# Shaping a nanobody against an acyl carrier protein

The target is the acyl carrier protein of *Pleionea mediterranea*.

Target sequence: MWNMTARDNWKVQSTAVTDRIAPNLVEDLLMSSINISQTVRQQLIETLSLDLTVDELTHDTPLLGNFPEFDSMAIVSVITGLEETFGFTAEDDDLTAEIFETVGSLVEFVAEKTQS

Starting nanobody, numbered sequentially along the chain: QVQLVESGGGLVQAGDSLRLSCAASGRTFSIFIMGWFRQALGKEREFVAVIQWIGGRTYYTDSVKGRFTISRDNAKNTVYLQMNSLKPEDTAVYYCARRESSYSSRSSPPGEFDYWGQGTQVTVSS

Folding the sequences together gives this model.
């Protein structure tokens, strides 16, 4: 058995090993959020016929009042498409102005409907 | 750069509750997870709880399940740890941490976090 008392980050068999962080958990959580975000943004681009890439349509991008293409008919089309793509049903009480404030707020709404 | 500031620690009796807060300033990405870790004197830092910012899924280490609740307030850019039924074994410095998402992925090993707060001391007397 060897000891390390220096600050050189040597491995110590008898004292350093504890419960590990679950590394795959972190990556699974991040990947699921990335996949949801990319899909929602792609749906917005396609439904609204935006001349943008997914990377250009950031989460901070405003929706209501920003894109002239995002009118009341477009809202219905976007929600219908998301319901079909993600397999959820939006209730009337769910569809508030807050979920349409930004791209990010819509992504969060979809993620909550999909994860719950 | 993201800055994380913990607050809410203190000295309490066994069975008491505390609520920790972690306020974040500065932003780089909107896809990330937040977590709480703790380090008792003379021990390795250990995972306590994690929350998915987009999606809200949570996970806890076994020793705190049913007693601790991680939550978030997106509008305040703040994550919380509600700690109920505290035990002397929960005594530690509690750290807030954030793991950023990037498709170009940072050098952080799996399970490691990119940003850490300064820590807040929680002491539970018997």

All structures and binding effects here are model predictions, and experiments might show something different.

## The loops along the target's Leu29 helix

Round 1 gives the binder tyrosine in place of Phe29, valine in place of Ile33 and arginine in place of Pro110. In CDR1, Phe29 has no steady contact and Ile33 rests on target Val26, Leu29 and Leu30. Pro110, in CDR3, meets target Pro23.

Predicted binding is stronger, and all three substitutions are kept. Val33 retains the two leucines, Tyr29 finds no steady partner, and Arg110 hydrogen-bonds to target Asn24 and lies against Glu27. A positive charge near that acid may help, though this round cannot assign credit.

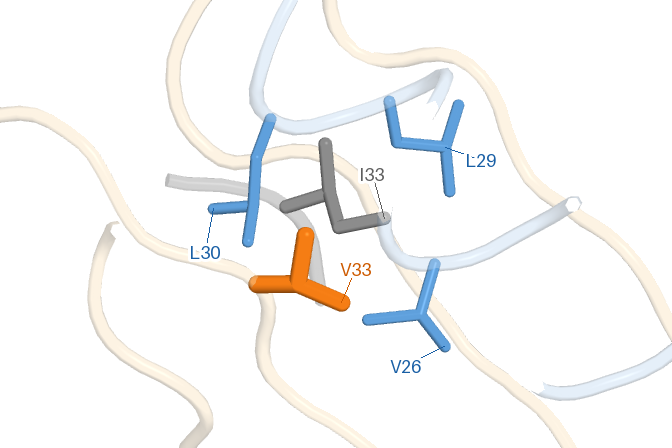
Valine (orange) in place of binder Ile33 (gray), with target Val26, Leu29 and Leu30 (blue). Each close-up shows one of several predicted models, with close polar atoms joined by dashes; some don't hold up in repeat predictions, and the text doesn't count them.

Round 2 tries asparagine in place of Gln52, glutamate in place of Arg110 and phenylalanine in place of Glu112. Gln52, in CDR2, rests on target Leu29 and hydrogen-bonds to its backbone and to Ser32 and Ser33. Arg110 meets target Asn24 and Glu27, while binder Glu112 has no steady contact.

The variant underperforms badly in silico and is dropped. No reliable binding pose emerges; repulsion between the new glutamate and target Glu27 is one possible cause.

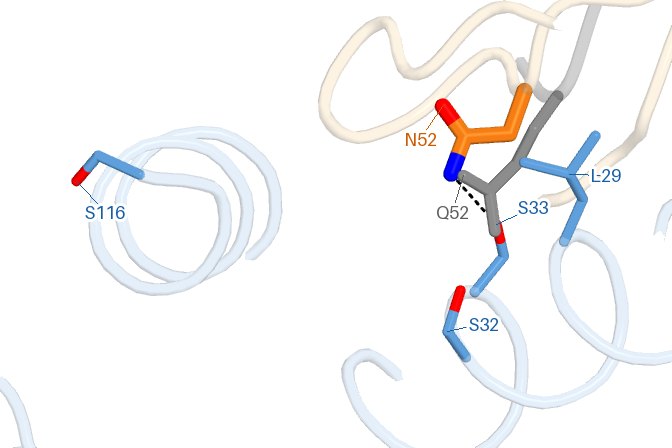
Asparagine in place of Gln52, with target Leu29, Ser32 and Ser33.

Round 3 brings methionine in place of Val33, alanine in place of Val50 and glutamate in place of Gly55. Val33 sits on target Leu29 and Leu30, while in CDR2, Val50 grazes target Leu29 and Gly55 grazes target Ala111.

Predicted binding is far weaker, so the set is discarded. The model cannot place this binder with confidence. Larger side chains at 33 or 55 might crowd the interface.

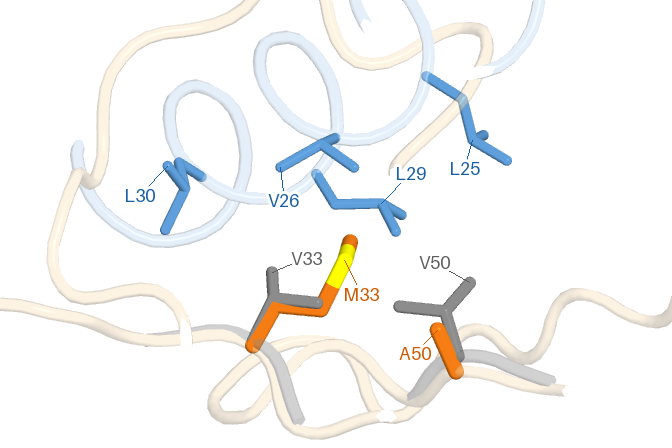
Methionine in place of Val33 and alanine in place of Val50, overlaid on the earlier pose by target Leu25, Val26, Leu29 and Leu30.

Round 4 tests asparagine in place of Gln52 alone, shortening the amide side chain that meets target Leu29, Ser32 and Ser33.

Predicted binding is about the same, and glutamine stays. Asn52 loses target Ser32 but holds Leu29 and Ser33, suggesting that the Ser32 bond is dispensable.

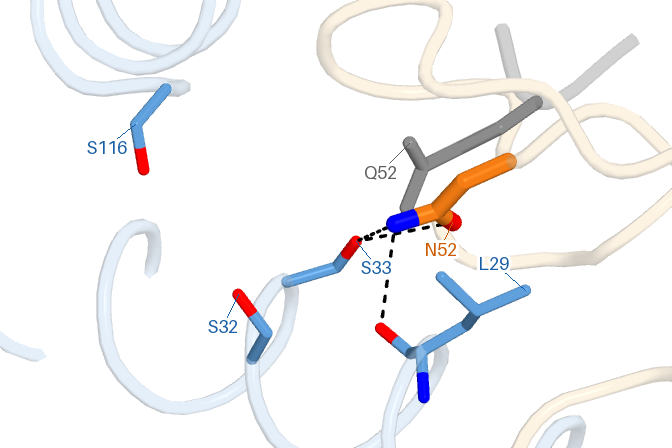
Asparagine in place of Gln52, beside target Leu29, Ser32 and Ser33.

## Around the rim

Round 5 puts phenylalanine in place of Gly111, a CDR3 residue that brushes target Pro23, Val26 and Glu27.

The variant draws level in silico and is not kept. The pose shifts, with the ring reaching target Trp10 and Ser14 and binder Asp62 forming a salt bridge to target Arg20. New contacts need not bring a net gain.

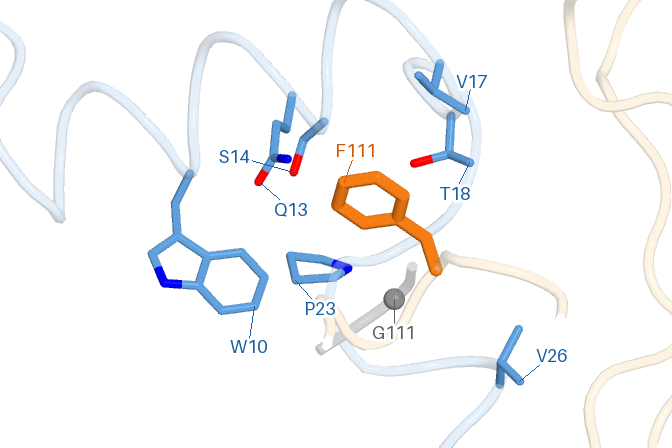
Phenylalanine in place of Gly111, with target Trp10, Ser14, Pro23 and Val26.

Round 6 has arginine in place of Ser30, in CDR1, where the serine lightly touches target His59.

Predicted binding hardly changes, so serine remains. Arg30 only skims target His59 and Asp60, apparently without forming the salt bridge its charge would allow.

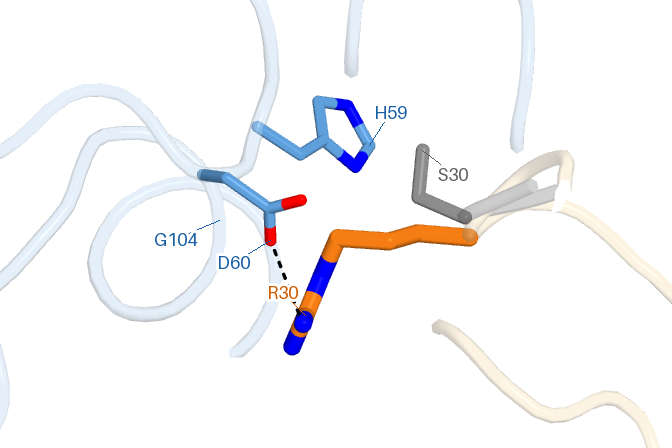
Arginine in place of Ser30, with target His59, Asp60 and Gly104.

Round 7 introduces serine in place of Gly55, the CDR2 residue just within reach of target Ala111.

Predicted binding is much weaker, and glycine stays. No dependable pose is found. The loop may need a backbone shape that glycine adopts easily, or may lack room for a side chain.

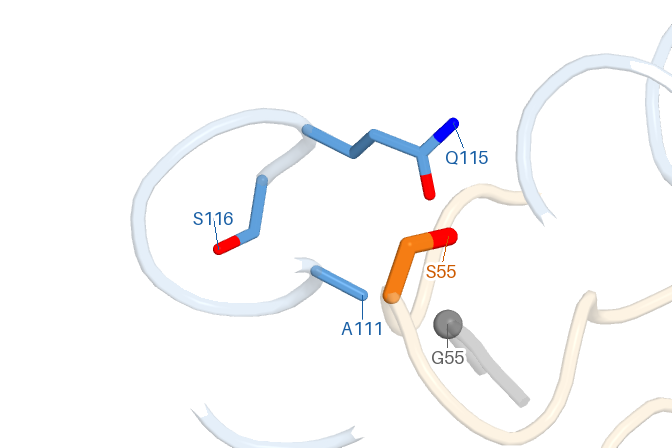
Serine in place of Gly55, with target Ala111, Gln115 and Ser116.

## The patch around target Val26 and Leu30

Round 8 pairs glutamate in place of Val33 with asparagine in place of Glu112. The valine lies on target Leu29 and Leu30; binder Glu112 has no lasting partner.

This pair underperforms heavily in silico and is dropped. Its pose is uncertain, but burying a charge against two leucines is a likely cost.

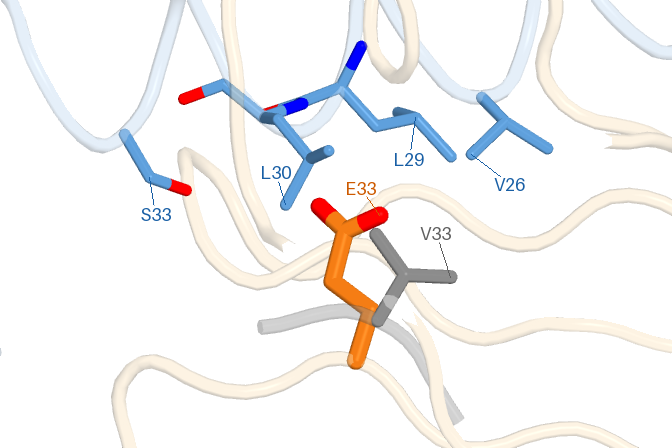
Glutamate in place of Val33, overlaid on the earlier pose by target Val26, Leu29 and Leu30.

Round 9 puts serine in place of Arg99, a CDR3 residue that lies across target Val26 and Leu30 and forms a salt bridge with Glu27.

It outperforms the best design so far in silico and is carried forward. Ser99 only grazes target Val26 and Leu30, but binder Val33 now reaches the former and Ser101 the latter. Removing a bulky, charged residue probably lets this hydrophobic patch fit better, even though the salt bridge goes and Arg110 loses its bond to target Asn24.

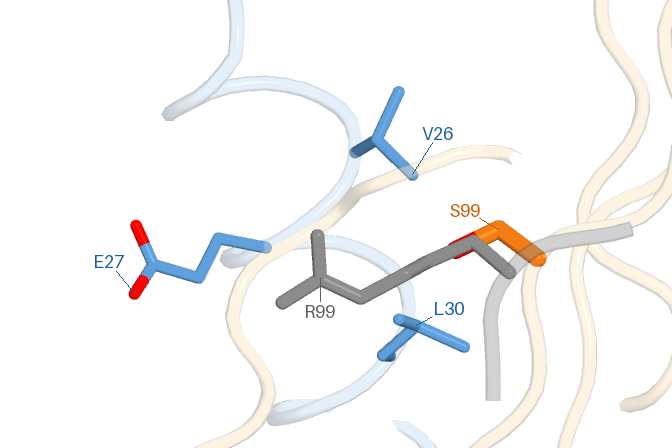
Serine in place of Arg99, with target Val26, Glu27 and Leu30.

Round 10 tries methionine in place of Phe32, a CDR1 residue in faint contact with target Leu30.

Predicted binding is far weaker, and the variant is set aside. It has no trustworthy pose, and so faint a contact does not explain the loss.

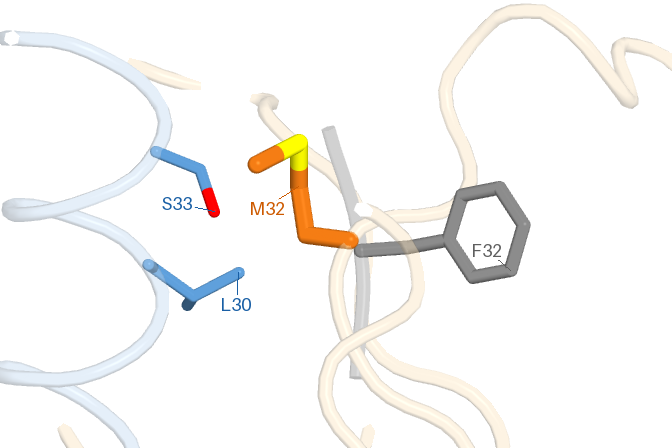
Methionine in place of Phe32, overlaid on the earlier pose by target Leu30 and Ser33.

Round 11 combines asparagine in place of Gln52 with aspartate in place of Glu100. Gln52 bonds to target Leu29, Ser32 and Ser33, and Glu100, in CDR3, brushes target Leu30.

The combination underperforms by a wide margin in silico and is dropped. Asn52 still meets target Leu29 but bonds only to Ser33, and Asp100 has no steady contact. Binder Val33 leaves target Val26, and Tyr103 leaves target Arg41 and Thr58. Since asparagine alone was neutral earlier, aspartate may be unsettling CDR3, though it is not tested alone.

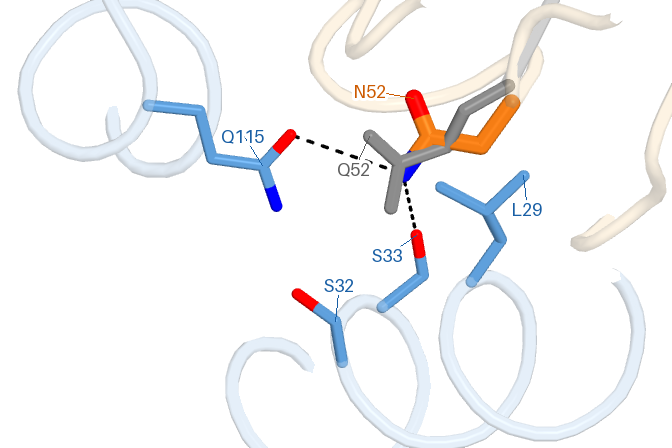
Asparagine in place of Gln52, with target Leu29, Ser32, Ser33 and Gln115.

Round 12 returns proline in place of Arg110, which by now only skims target Pro23 and Glu27.

Predicted binding is weaker, so arginine stays. Proline grazes target Glu27, the pose shifts, and binder Pro109 comes off target Leu30 and Met31. Consecutive prolines may stiffen the loop awkwardly, or the charge near Glu27 may be missed.

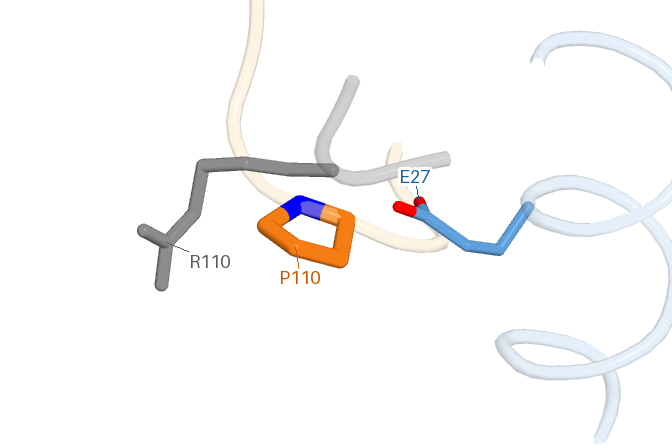
Proline in place of Arg110 near target Glu27, with the old binder overlaid on the new pose.

Round 13 joins methionine in place of Phe32 with asparagine in place of Gln52. The phenylalanine grazes target Leu30, and the glutamine bonds to target Leu29, Ser32 and Ser33.

Together they outperform the best design so far in silico, and both are kept. Met32 still only grazes target Leu30, while Asn52 bonds to the target's Leu29 backbone and Ser33. Binder Ile54 loses some contacts, but CDR1 gains: Arg27 forms a salt bridge with target Asp60, and Tyr29 meets target Gly104 and bonds through its backbone to His59. Neither substitution helped alone in earlier designs, so the two loops may be adjusting together.

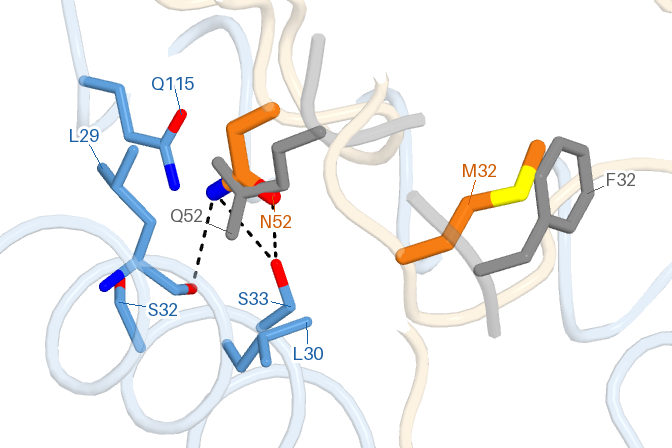
Methionine in place of Phe32 and asparagine in place of Gln52, with target Leu29, Leu30, Ser32 and Ser33.

## CDR3 and its neighbors

Round 14 brings phenylalanine in place of Val33, tryptophan in place of Tyr59 and methionine in place of Tyr103. Val33 covers target Val26, Leu29 and Leu30, and Tyr59, in CDR2, covers target Leu25 and Leu29. Tyr103, in CDR3, lies against target Arg41, Thr58 and His59, bonding to the His59 backbone and, through its own backbone, to target Gln38.

Predicted binding is much weaker, and none is kept. Without a reliable pose, crowding at the leucines and loss of the Tyr103 ring are both plausible causes.

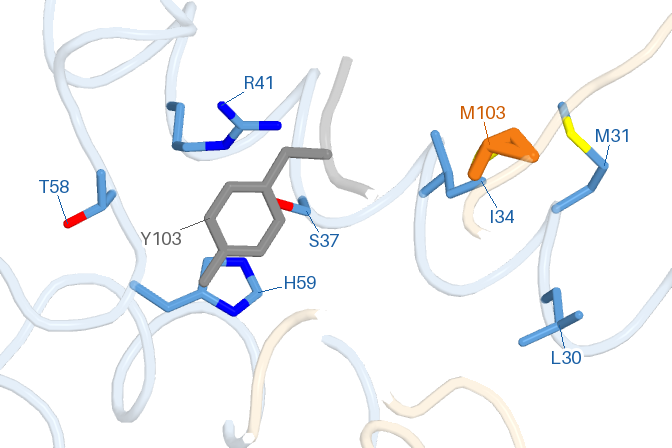
Methionine in place of Tyr103, overlaid on the earlier pose by target Arg41, Thr58 and His59.

Round 15 uses threonine in place of Glu100, which brushes target Leu30, and tryptophan in place of Tyr103, which sits against target Arg41, Thr58 and His59.

The variant underperforms sharply in silico and is discarded. Its placement is uncertain. Tryptophan may be too large for the tyrosine's site, but the change at 100 could equally be responsible.

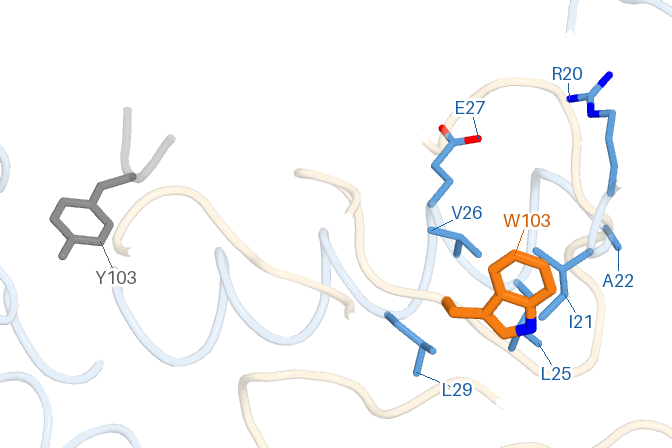
Tryptophan in place of Tyr103, overlaid on the earlier pose, with target Ile21, Leu25, Val26 and Leu29.

Round 16 places leucine in place of Gly111, which lightly touches target Pro23, Val26, Glu27 and Leu30.

Predicted binding is far weaker, so glycine remains. No convincing pose appears. Size alone cannot explain this, since an earlier design tolerated phenylalanine by shifting; perhaps this variant has no comparable way to adjust.

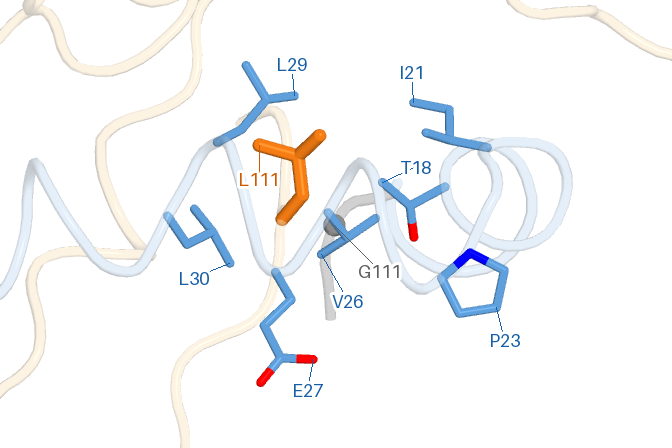
Leucine in place of Gly111, with target Pro23, Val26, Glu27 and Leu30.

Round 17 tries methionine in place of Ser99, aspartate in place of Glu100 and serine in place of Tyr103. Ser99 grazes target Val26 and Leu30, Glu100 grazes that same leucine, and Tyr103 engages target Gln38, Arg41, Thr58 and His59.

The trio underperforms greatly in silico and is dropped. In a shifted pose, Met99 meets target Ile21, Val26 and Leu30, but Ser103 holds nothing steadily and binder Pro109 leaves target Leu30 and Met31. Those losses probably outweigh the new packing.

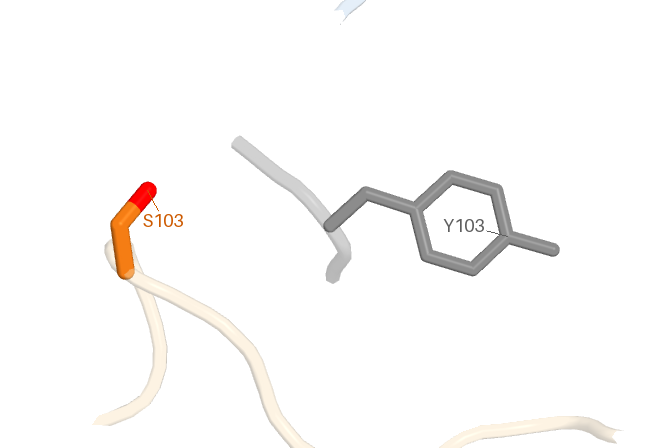
Serine in place of Tyr103, with the old binder overlaid on the new pose and no target residue close enough to draw.

## The whole interface

The best design overall comes from round 13, with far stronger predicted binding than the start and a confidently modelled interface. It carries Tyr29, Met32, Val33, Asn52, Ser99 and Arg110.

Final sequence: QVQLVESGGGLVQAGDSLRLSCAASGRTYSIMVMGWFRQALGKEREFVAVINWIGGRTYYTDSVKGRFTISRDNAKNTVYLQMNSLKPEDTAVYYCARSESSYSSRSSPRGEFDYWGQGTQVTVSS

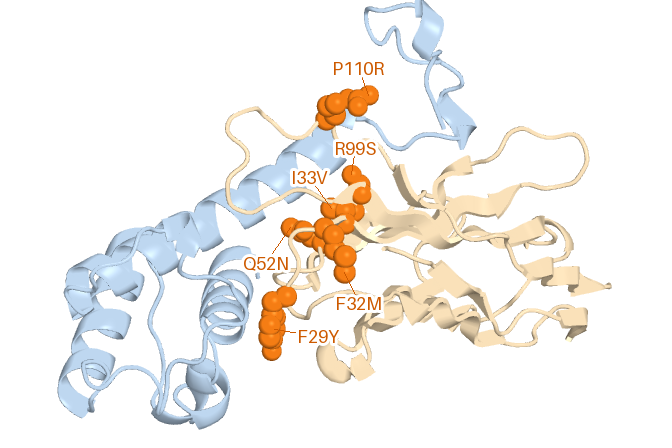
The final complex, with the target pale blue, the binder pale orange and side chains that differ from the start as orange spheres.

The predictions favor a close, uncharged cover over the target helix bearing Leu25, Val26, Leu29, Leu30 and Ile34. Binder Ile31, Val33, Tyr59, Pro109 and Phe113 supply it, while Phe47 and Val50 cover target Ile21 nearby. A small serine suits binder position 99 better than arginine, and an amide at 52 provides hydrogen bonds to the target's Leu29 backbone and Ser33.

Around that core, the favored design holds Tyr103 against target Arg41, Thr58 and His59, and Tyr29 near target Gly104. Binder Arg27 and Arg72 pair with target Asp60 and Glu108 respectively, and arginine is preferred to proline at binder position 110.

The predictions argue against serine at binder position 55, leucine at 111, and methionine at 32 without asparagine at 52. They also discourage large or charged residues at 33 and replacing Glu100 or Tyr103, although that evidence comes only from combined substitutions.